Reading a Nanobody Interface One Replacement at a Time

The target is a DUF551 domain-containing protein from Gammaproteobacteria; the stretch used here may be only one domain of it. The binder is a nanobody, a single antibody domain that meets its target mainly through three loops, CDR1, CDR2 and CDR3. Residues in both proteins are numbered sequentially along the chains shown.

Target sequence: MNWIEIKEKYPEQWLLVEADKAHTTPSKRRHLDRISVLEQCSDGSSAFKSYREILNVFPDREYYYVHTS
Starting nanobody: QVQLQESGGGLVQAGGSLRLSCATSTHNLRGYLIAWFRQAPGKEREFVAVLAIKYDLTDYANSVKNRFTISRDNAKNTVYLQMNSLKPEDTAVYYCAAVNIPGGTIRDGDYDNWGQGTQVTVSS

The predicted pose of the binder on its target:
């Protein structure tokens, strides 16, 4: 899914996501081309906790915790 | 307090396939890593595959990538290791192991619940 589709499906929601495909723009910004939702989280603290957990297990993948609003 | 029991080991010819099962004592494994490790005679125990149930994410040792698949049947409280294109080098005792997240990785020292093991022998 792209970010527009995620925001429509998960409005006003904390998410843990994985970037399945991404690239760095010339302006040094990270653009996420394909995104998987790993967890719908109840708040920012739980999203961060889940982010730390999964990064410790699978450190070579690209994760974000984000709010869709 | 998760109890684990492996099954499905045996003798198979090189190029063959085998599916191992790891039966778990509970259906409540959402917060767990379930992993397969193996140990050949005279070698250290090595990581094979891991499943993070909460996230439905998997990873594999480089030596088994694209040949082995870890999966779960939620209805049966069972984690599987499908082993294809087997080689003599895959001969080992295979163990399933579990640890509650956080604190788990792919290192065998992080796992506190282990099965007894099942022997896989691949003949040339």
């Amino acid at each position: 899914m792209n970010w527009i589709e995620i925001k429509e499906k998960y409005p006003e929601q904390w998410l843990l996501v994985e970037a399945d495909k991404a690239h760095t723009t010339p302006s040094k910004r990270r653009h996420l081309d394909r995104i998987s939702v790993l967890e719908q989280c109840s708040d920012g603290s739980s999203a961060f906790k889940s982010y730390r957990e999964i990064l410790n297990v699978f450190p070579d993948r690209e994760y974000y915790y984000v709010h869709t609003s | 307090q998760v109890q684990l029991q492996e099954s499905g080991g045996g003798l198979v010819q090189a190029g063959g396939s085998l599916r191992l099962s790891c039966a778990t004592s509970t259906h409540n494994l959402r917060g767990y890593l379930i992993a397969w490790f193996r140990q050949a005679p005279g070698k250290e125990r090595e990581f094979v595959a891991v499943l993070a149930i909460k996230y439905d994410l998997t990873d594999y040792a480089n030596s088994v990538k694209n040949r082995f698949t870890i999966s779960r049947d939620n209805a049966k409280n069972t984690v599987y290791l499908q082993m294809n294109s087997l080689k003599p080098e895959d001969t080992a005792v295979y163990y399933c192991a579990a640890v509650n997240i956080p604190g788990g990785t792919i290192r065998d020292g992080d796992y506190d619940n282990w099965g007894q093991g099942t022997q896989v022998t691949v003949s040339s």

Structures and effects alike are computed: each effect reported below rests on how a structure prediction model rates the interface, and nothing has been measured.

In the starting model, the nanobody sits over a target helix carrying Ser50, Glu53, Ile54, Asn56 and Val57, the loop after it with Phe58 and Arg61, and neighboring strands with Leu16, Leu38 and Glu39. CDR2 supplies most of the contacts. Binder Val50, Ala52, Leu57 and Asp59 all touch target Phe58, and Leu57 also reaches Leu38 and Ile54. Binder Lys54 forms salt bridges with target Glu39 and Glu53. Binder Tyr55 lies against Leu16 and Ile54 and hydrogen-bonds to Glu53, while the backbone of binder Thr58 hydrogen-bonds to Arg61. From CDR1, Leu33 meets Val57; from CDR3, Ile101 rests on Glu53.

Each design below changes the parent, meaning the best-ranked design so far. Before reading on from each replacement, try to guess its effect.

Design 1. The replacement is alanine 52 to valine, in CDR2. It ranks better than the starting design and becomes the parent. Alanine 52 touches only target Phe58; valine touches Phe58 and Ile54. The likely reason is size: a larger nonpolar side chain covers more of a greasy patch. Nearby, the hydrogen bond of binder Tyr55 moves from target Glu53 to Glu39, and binder Asp59 now also touches Arg61.

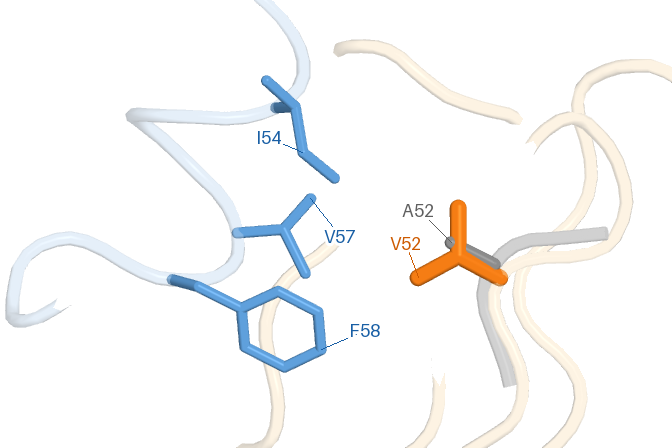
Alanine 52 to valine in close-up, with the old side chain in gray, the new one in orange, and target Ile54, Val57 and Phe58 in blue. Dashes in these pictures mark polar contacts in a single prediction; the description keeps to bonds found in a majority of the models.

Design 2. Three replacements come together: glycine 31 to lysine and isoleucine 34 to phenylalanine in CDR1, and glycine 109 to glutamate in CDR3. The set is predicted to be deleterious, so the parent stays. None of the three positions has a steady target contact before or after. The one visible shift is at binder Tyr55, whose hydrogen bond returns from target Glu39 to Glu53. That does not explain the result, and the three effects cannot be separated here.

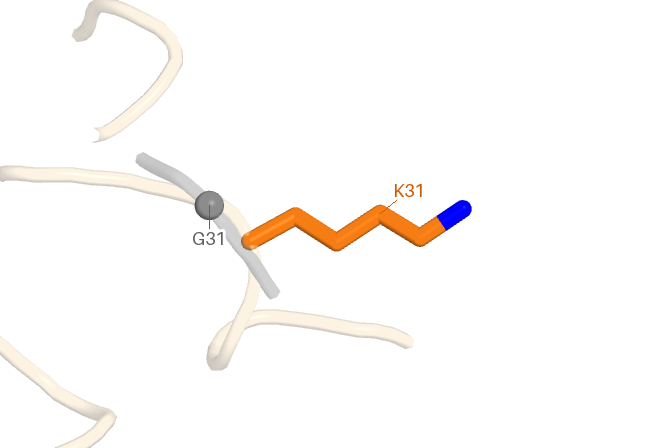
Glycine 31 to lysine in close-up, with no target residue near enough to be drawn.

Design 3. Here tyrosine 55 to phenylalanine, in CDR2, removes a single hydroxyl group. The change is computed to be unfavorable, and the parent is kept. Tyrosine 55 lies against target Leu16, Leu38, Glu39 and Ile54 and hydrogen-bonds to Glu39. Phenylalanine keeps the ring and much of the packing, exchanging Leu38 for Ser50, but it cannot make the hydrogen bond. That loss probably matters more than what appears nearby: a salt bridge from binder Arg30 to Glu39 and a hydrogen bond from binder Lys54 to Ser50.

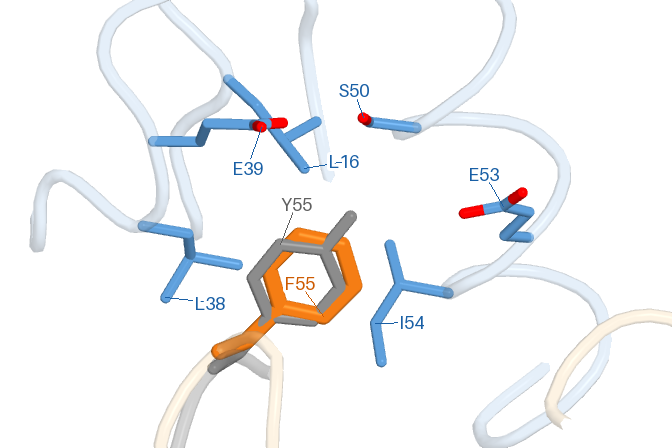
Tyrosine 55 to phenylalanine in close-up, with target Leu16, Leu38, Glu39, Ser50, Glu53 and Ile54.

Design 4. Next is isoleucine 101 to leucine, in CDR3, a swap between two nonpolar side chains of equal size but different branching. It is predicted to be beneficial and is carried forward. Both side chains rest on target Glu53, so the listed contact is unchanged, and the packing of binder Asp59 on Arg61 is actually lost. Leucine's different shape may simply fit better, but the contacts do not show why.

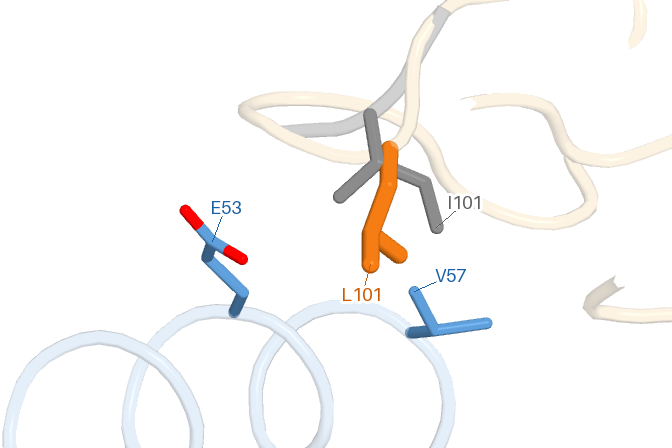
Isoleucine 101 to leucine in close-up, with target Glu53 and Val57.

Design 5. Tyrosine 55 to phenylalanine returns, now on a parent that carries Leu101. Once more it ranks worse, and the parent is unchanged. The pattern at the position repeats: the hydrogen bond to target Glu39 and the contact with Leu38 go, while contacts with Leu16, Glu39 and Ile54 remain and Ser50 is added. Binder Lys54 gains a hydrogen bond to Ser50 and a salt bridge with Glu53, yet the prediction still falls. The second test supports the same inference, that the hydroxyl is worth keeping.

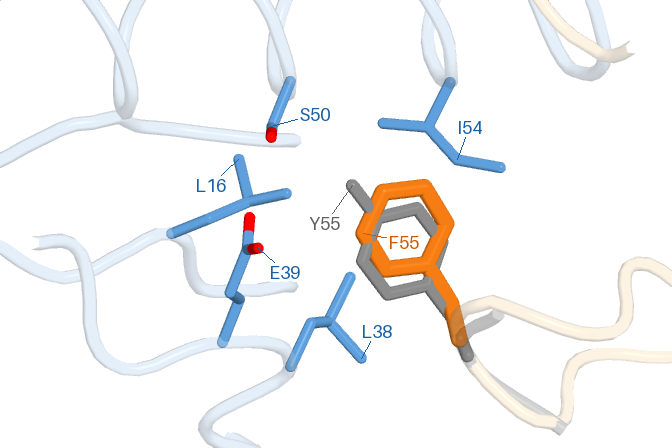
Tyrosine 55 to phenylalanine on the Leu101 parent, with target Leu16, Leu38, Glu39, Ser50 and Ile54.

Design 6. Two CDR3 replacements are made together: asparagine 100 to tyrosine, and aspartate 108 to glutamate. The pair is computed to be favorable and joins the parent. Neither position has a steady contact with the target before or after. The first change brings in a large aromatic side chain; the second keeps the negative charge on a slightly longer one. Any benefit may come indirectly, through the loop itself, but the contacts neither show this nor say which replacement matters.

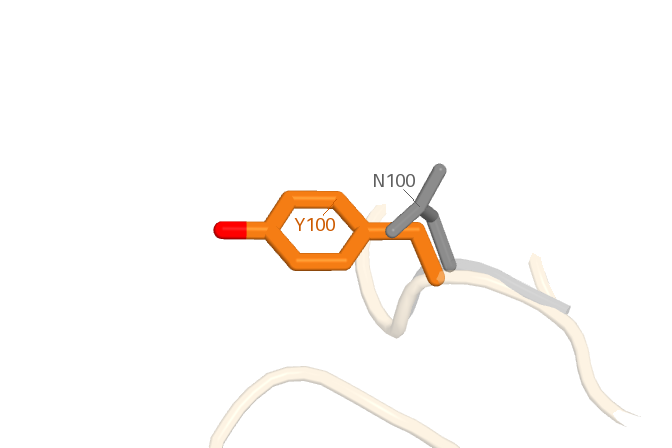
Asparagine 100 to tyrosine in close-up, with no target residue near enough to be drawn.

Design 7. Aspartate 59 to tyrosine, in CDR2, trades a small charged side chain for a large aromatic one. This is predicted to be strongly harmful, and the parent stands. In the parent, aspartate 59 touches target Phe58 and forms a salt bridge with Arg61. With tyrosine, the model no longer places the binder with confidence, so there are no reliable new contacts to compare. A sensible inference is that losing the negative charge opposite Arg61 is costly, though tyrosine's bulk could also contribute.

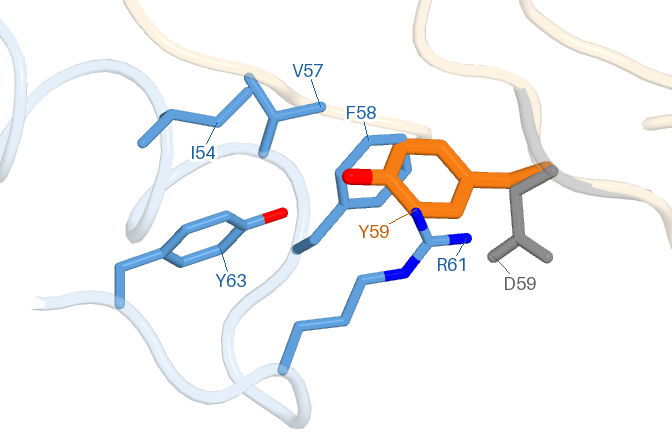
Aspartate 59 to tyrosine, laid onto the parent's pose, with target Ile54, Val57, Phe58, Arg61 and Tyr63.

Design 8. Three replacements are combined: isoleucine 34 to phenylalanine in CDR1, with proline 102 to serine and isoleucine 106 to alanine in CDR3. Together they rank worse, leaving the parent in place. Position 34 has no steady target contact in either version. Proline 102 rests on target Glu53, and serine loses that contact; isoleucine 106 only grazes Val57, and alanine does not reach it. Meanwhile binder Lys54 and Tyr55 shift their polar contacts from Glu39 to Glu53, and binder Leu57 gains packing on Tyr63. The lost CDR3 contacts may contribute, but no single replacement can be blamed.

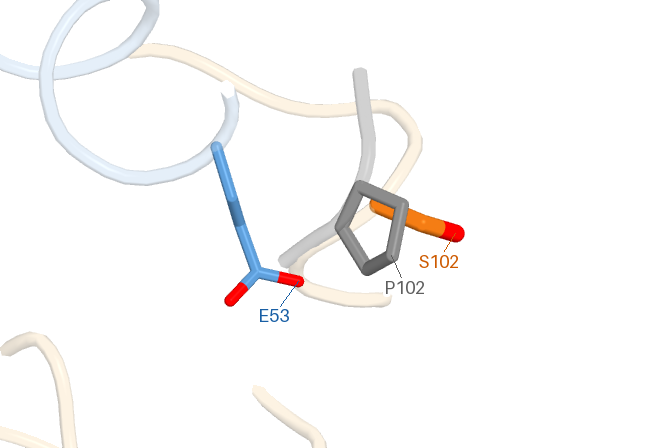
Proline 102 to serine in close-up, with target Glu53.

Design 9. Aspartate 110 to serine, late in CDR3, removes a negative charge. It ranks better and becomes part of the parent. Neither side chain has a steady target contact. Elsewhere in the loop, the backbone of binder Gly104 gains a hydrogen bond to target Asn56, while binder Thr105 loses its packing on that same residue. Perhaps the uncharged serine lets CDR3 settle differently, but this is only an inference from changes some distance away.

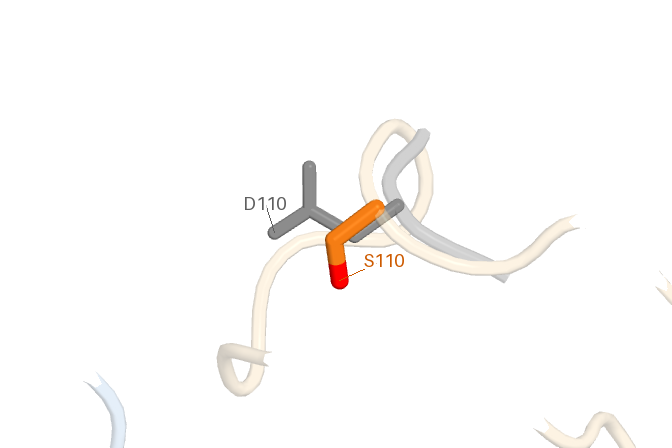
Aspartate 110 to serine in close-up, with no target residue near enough to be drawn.

Design 10. This design combines tyrosine 55 to aspartate and aspartate 59 to serine in CDR2 with glycine 104 to glutamate in CDR3. It is computed to be highly unfavorable, so the parent remains. All three positions make contacts in the parent: Tyr55 with Leu16, Leu38, Glu39 and Ile54 of the target, Asp59 with Phe58 and Arg61, and the Gly104 backbone with Asn56. The variant has no trustworthy pose. One likely problem is charge, since aspartate 55 would place a negative group near target Glu39, but the three effects remain entangled.

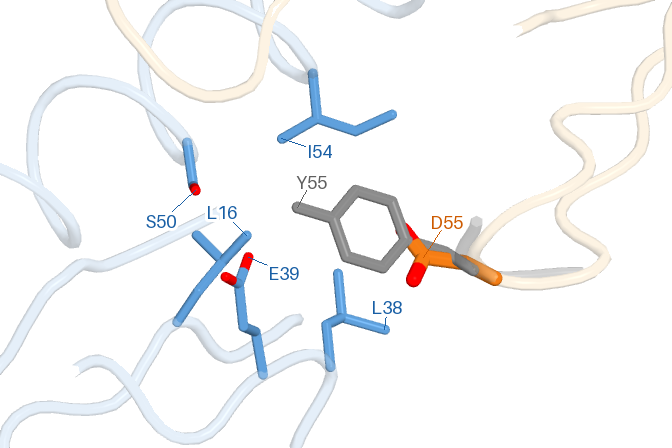
Tyrosine 55 to aspartate, laid onto the parent's pose, with target Leu16, Leu38, Glu39, Ser50 and Ile54.

Design 11. Tyrosine 111 to phenylalanine, at the end of CDR3, again removes only a hydroxyl. The replacement is predicted to be harmful, and the parent is retained. Unlike Tyr55, this residue has no steady target contact in either form. The hydroxyl may help hold the nanobody's own loop in shape, but the interface contacts offer no explanation.

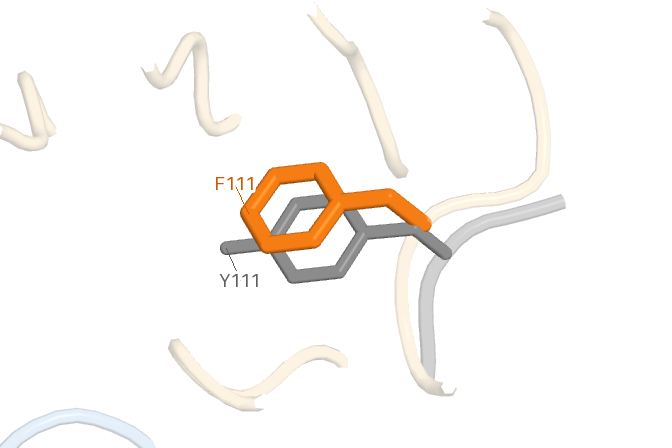
Tyrosine 111 to phenylalanine in close-up, with no target residue near enough to be drawn.

Design 12. Aspartate 59 to isoleucine in CDR2 is paired with glycine 103 to tyrosine in CDR3. The pair ranks far worse and is not carried forward. Aspartate 59 contributes its salt bridge with target Arg61 and its contact with Phe58, whereas glycine 103 only brushes Asn56. No confident arrangement is predicted for the variant. Isoleucine cannot replace the charge facing Arg61, which is a plausible cause, although tyrosine 103 could also be at fault.

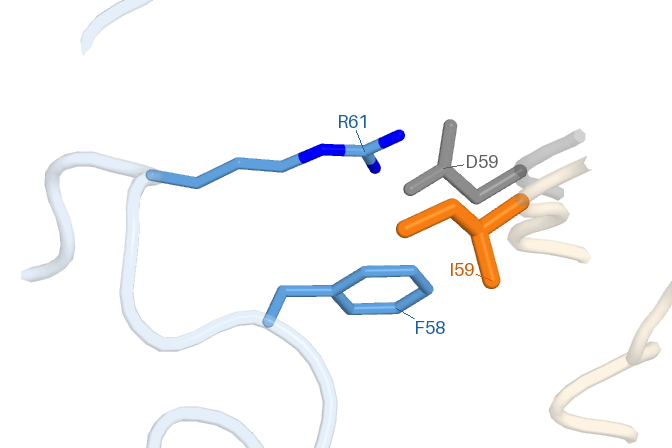
Aspartate 59 to isoleucine in close-up, with target Phe58 and Arg61.

Design 13. Isoleucine 34 to phenylalanine, in CDR1, is now tested alone. By itself it is predicted to be deleterious, and the parent holds. Neither side chain steadily touches the target. The bulkier aromatic ring may disturb packing inside the nanobody, though the contacts cannot confirm that. The same replacement was present in designs 2 and 8, so it may have contributed to their lower rankings, without accounting for them fully.

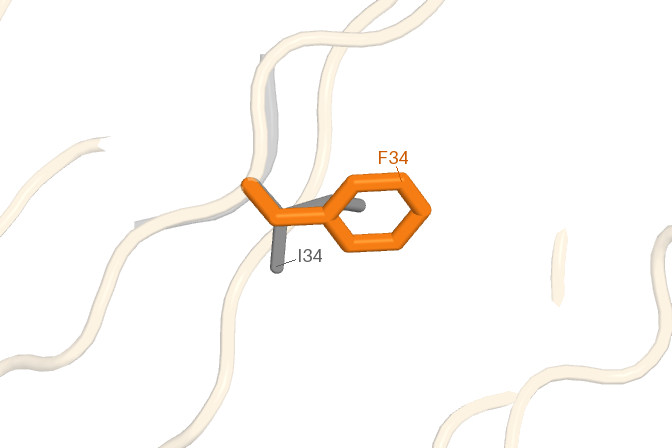
Isoleucine 34 to phenylalanine in close-up, with no target residue near enough to be drawn.

Design 14. Three CDR3 replacements arrive together: valine 99 to threonine, proline 102 to serine, and glycine 109 to glutamate. The combination is predicted to be beneficial and becomes the new parent. Positions 99 and 109 have no steady target contact before or after. Proline 102 rests on target Glu53, while serine only grazes it, so the gain comes despite a weaker direct contact. The contacts do not reveal its source. Two of these replacements also appeared in lower-ranking sets, a reminder that a group's result does not settle the value of each member.

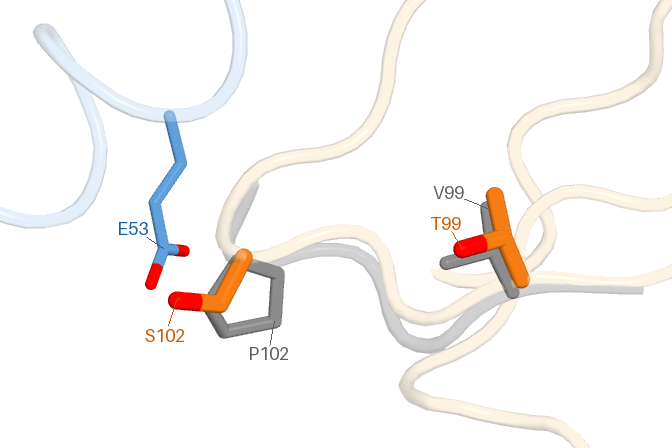
Proline 102 to serine and valine 99 to threonine in close-up, with target Glu53.

Design 15. Threonine 58 to phenylalanine, in CDR2, puts a large aromatic ring where a small polar side chain was. It is computed to be neutral, and the parent is kept. The recorded contact is the same in both: the binder's backbone at position 58 hydrogen-bonds to target Arg61. Because the side chain does not make that bond, exchanging it can plausibly leave the interface much as it was.

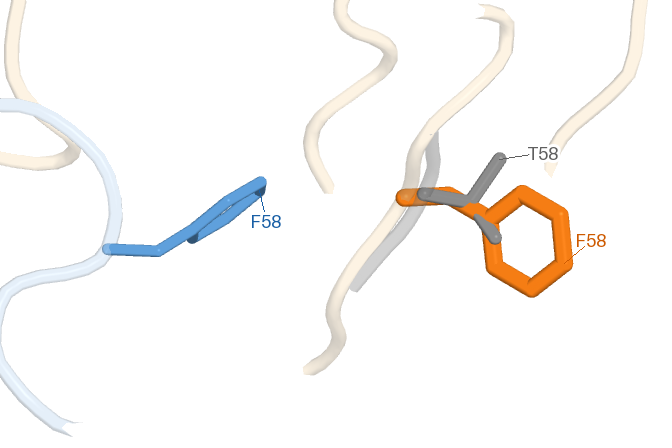
Threonine 58 to phenylalanine in close-up, with target Phe58.

Design 16. Leucine 33 to valine in CDR1 is joined by threonine 105 to valine and isoleucine 106 to lysine in CDR3. The trio is predicted to be strongly deleterious, so the parent is unchanged. Valine 33 loses leucine's packing on target Val57. Valine 105 gains firmer packing on Val57 and Phe58, but lysine 106 loses isoleucine's light touch on those two residues. Binder Val52 also lets go of Ile54, and the polar contacts of binder Lys54 and Tyr55 move from Glu39 to Glu53. Shortening leucine 33 may weaken the nonpolar contact, but the shares cannot be divided.

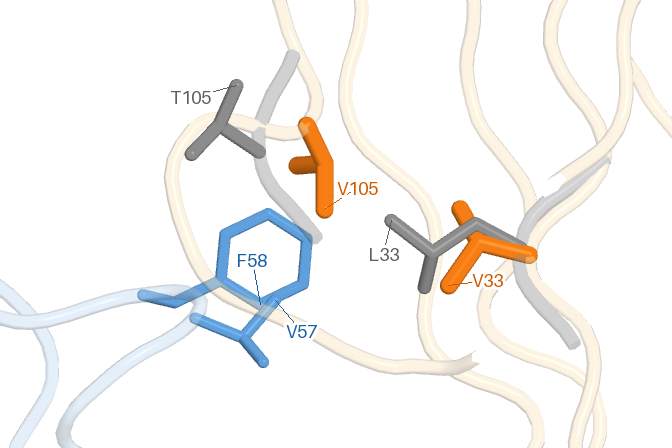
Threonine 105 to valine and leucine 33 to valine, with the old binder laid onto the new pose, and target Val57 and Phe58.

Design 17. Tyrosine 55 to arginine, in CDR2, introduces a positive charge close to target Glu39. It nevertheless ranks far worse, and the parent stays. Tyrosine's contacts with Leu16, Leu38, Glu39 and Ile54 have no dependable counterpart, because the variant lacks a confident pose. The likely lesson is that a favorable charge cannot stand in for an aromatic ring resting against nonpolar neighbors.

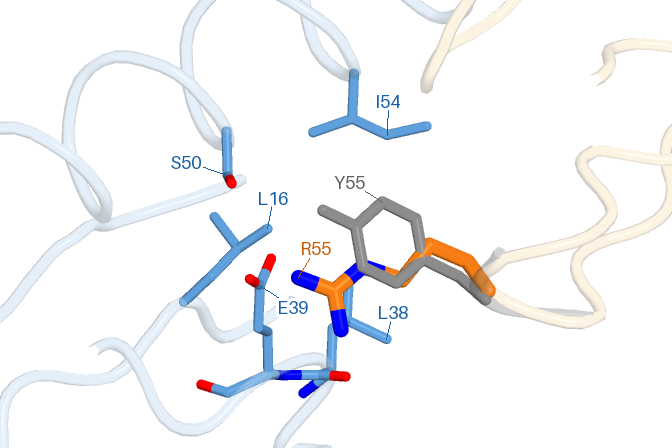
Tyrosine 55 to arginine, laid onto the parent's pose, with target Leu16, Leu38, Glu39, Ser50 and Ile54.

Design 18. Glycine 104 to alanine, in CDR3, adds just one methyl group. Even so, it is computed to be unfavorable, and the parent is retained. The hydrogen bond from the glycine backbone to target Asn56 disappears, leaving only light contact with Asn56 and Val57. Even a small side chain may be enough to disturb this close backbone approach.

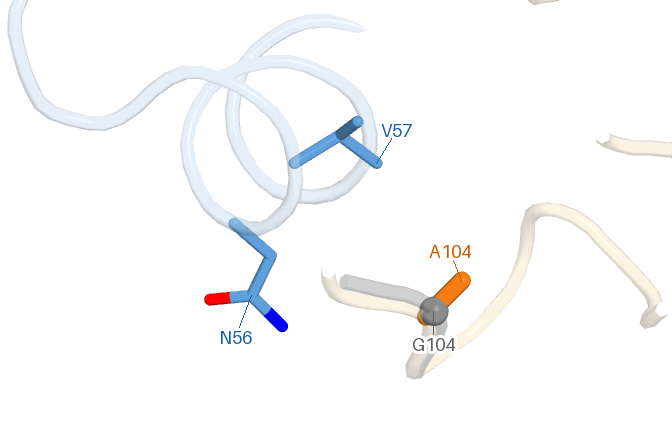
Glycine 104 to alanine in close-up, with target Asn56 and Val57.

Design 19. Serine 102 to glycine, in CDR3, removes a small polar side chain. The replacement ranks worse, and the parent is not updated. Both residues only graze target Glu53, so the contacts explain little. Glycine's extra flexibility may make the loop less settled, which is an inference and not something the model shows directly.

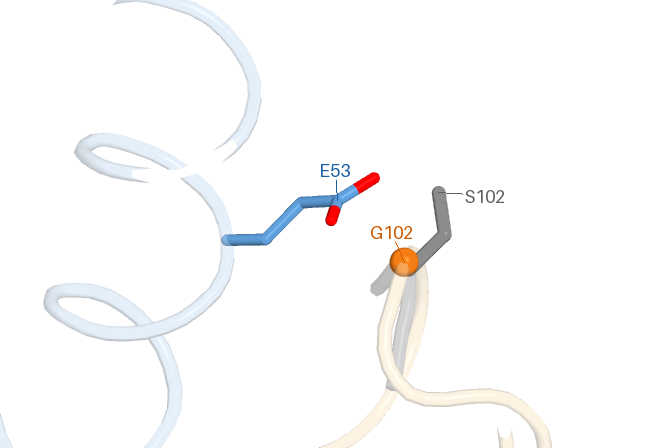
Serine 102 to glycine in close-up, with target Glu53.

The best-ranked design is therefore design 14. It combines Val52, Thr99, Tyr100, Leu101, Ser102, Glu108, Glu109 and Ser110, and it ranks far better than the starting nanobody.

Final nanobody: QVQLQESGGGLVQAGGSLRLSCATSTHNLRGYLIAWFRQAPGKEREFVAVLVIKYDLTDYANSVKNRFTISRDNAKNTVYLQMNSLKPEDTAVYYCAATYLSGGTIREESYDNWGQGTQVTVSS

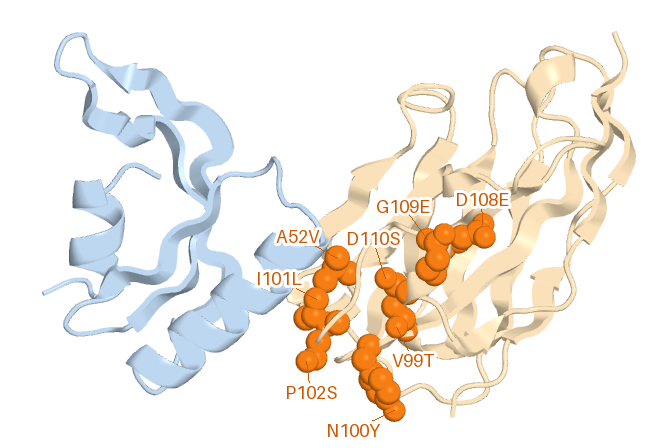
The whole final complex, with the target in pale blue, the binder in pale orange, and the side chains that differ from the start as orange spheres.

What does this target want from a binder? The predictions favor a CDR2 that combines nonpolar cover with well-placed polar groups. Binder position 52 does better with valine than alanine, reaching both Ile54 and Phe58 on the target. Val50 and Leu57 add to that nonpolar surface but were never varied, so their importance is inferred from contacts alone.

Position 55 favors tyrosine: an aromatic ring against Leu16, Leu38 and Ile54, with a hydroxyl that can bond to Glu39. Phenylalanine ranks worse twice and arginine far worse; aspartate appears only in a far worse combination. Position 59 favors aspartate, facing Arg61. Tyrosine alone is far worse, and serine and isoleucine occur only in sets that also fall sharply. Lys54 suits the acidic Glu39 and Glu53 but was not tested. At position 58 the backbone makes the contact, and the side chain can change with little predicted effect.

In CDR1, Leu33 offers nonpolar contact with Val57, though its shortening was tested only in company. Isoleucine is favored over phenylalanine at position 34. In CDR3, leucine is favored at 101, glycine over alanine at 104, serine over aspartate at 110, and tyrosine over phenylalanine at 111. Serine is favored over glycine at 102, but its advantage over proline is unproven because that change came with others. The gains involving positions 99, 100, 108 and 109 likewise belong to their combinations.

The main things to avoid are removing the negative charge at 59, giving up the tyrosine at 55, and adding even a small side chain at 104. Several helpful changes touch no target residue at all, so contacts are a guide to these predictions and not a complete account of them.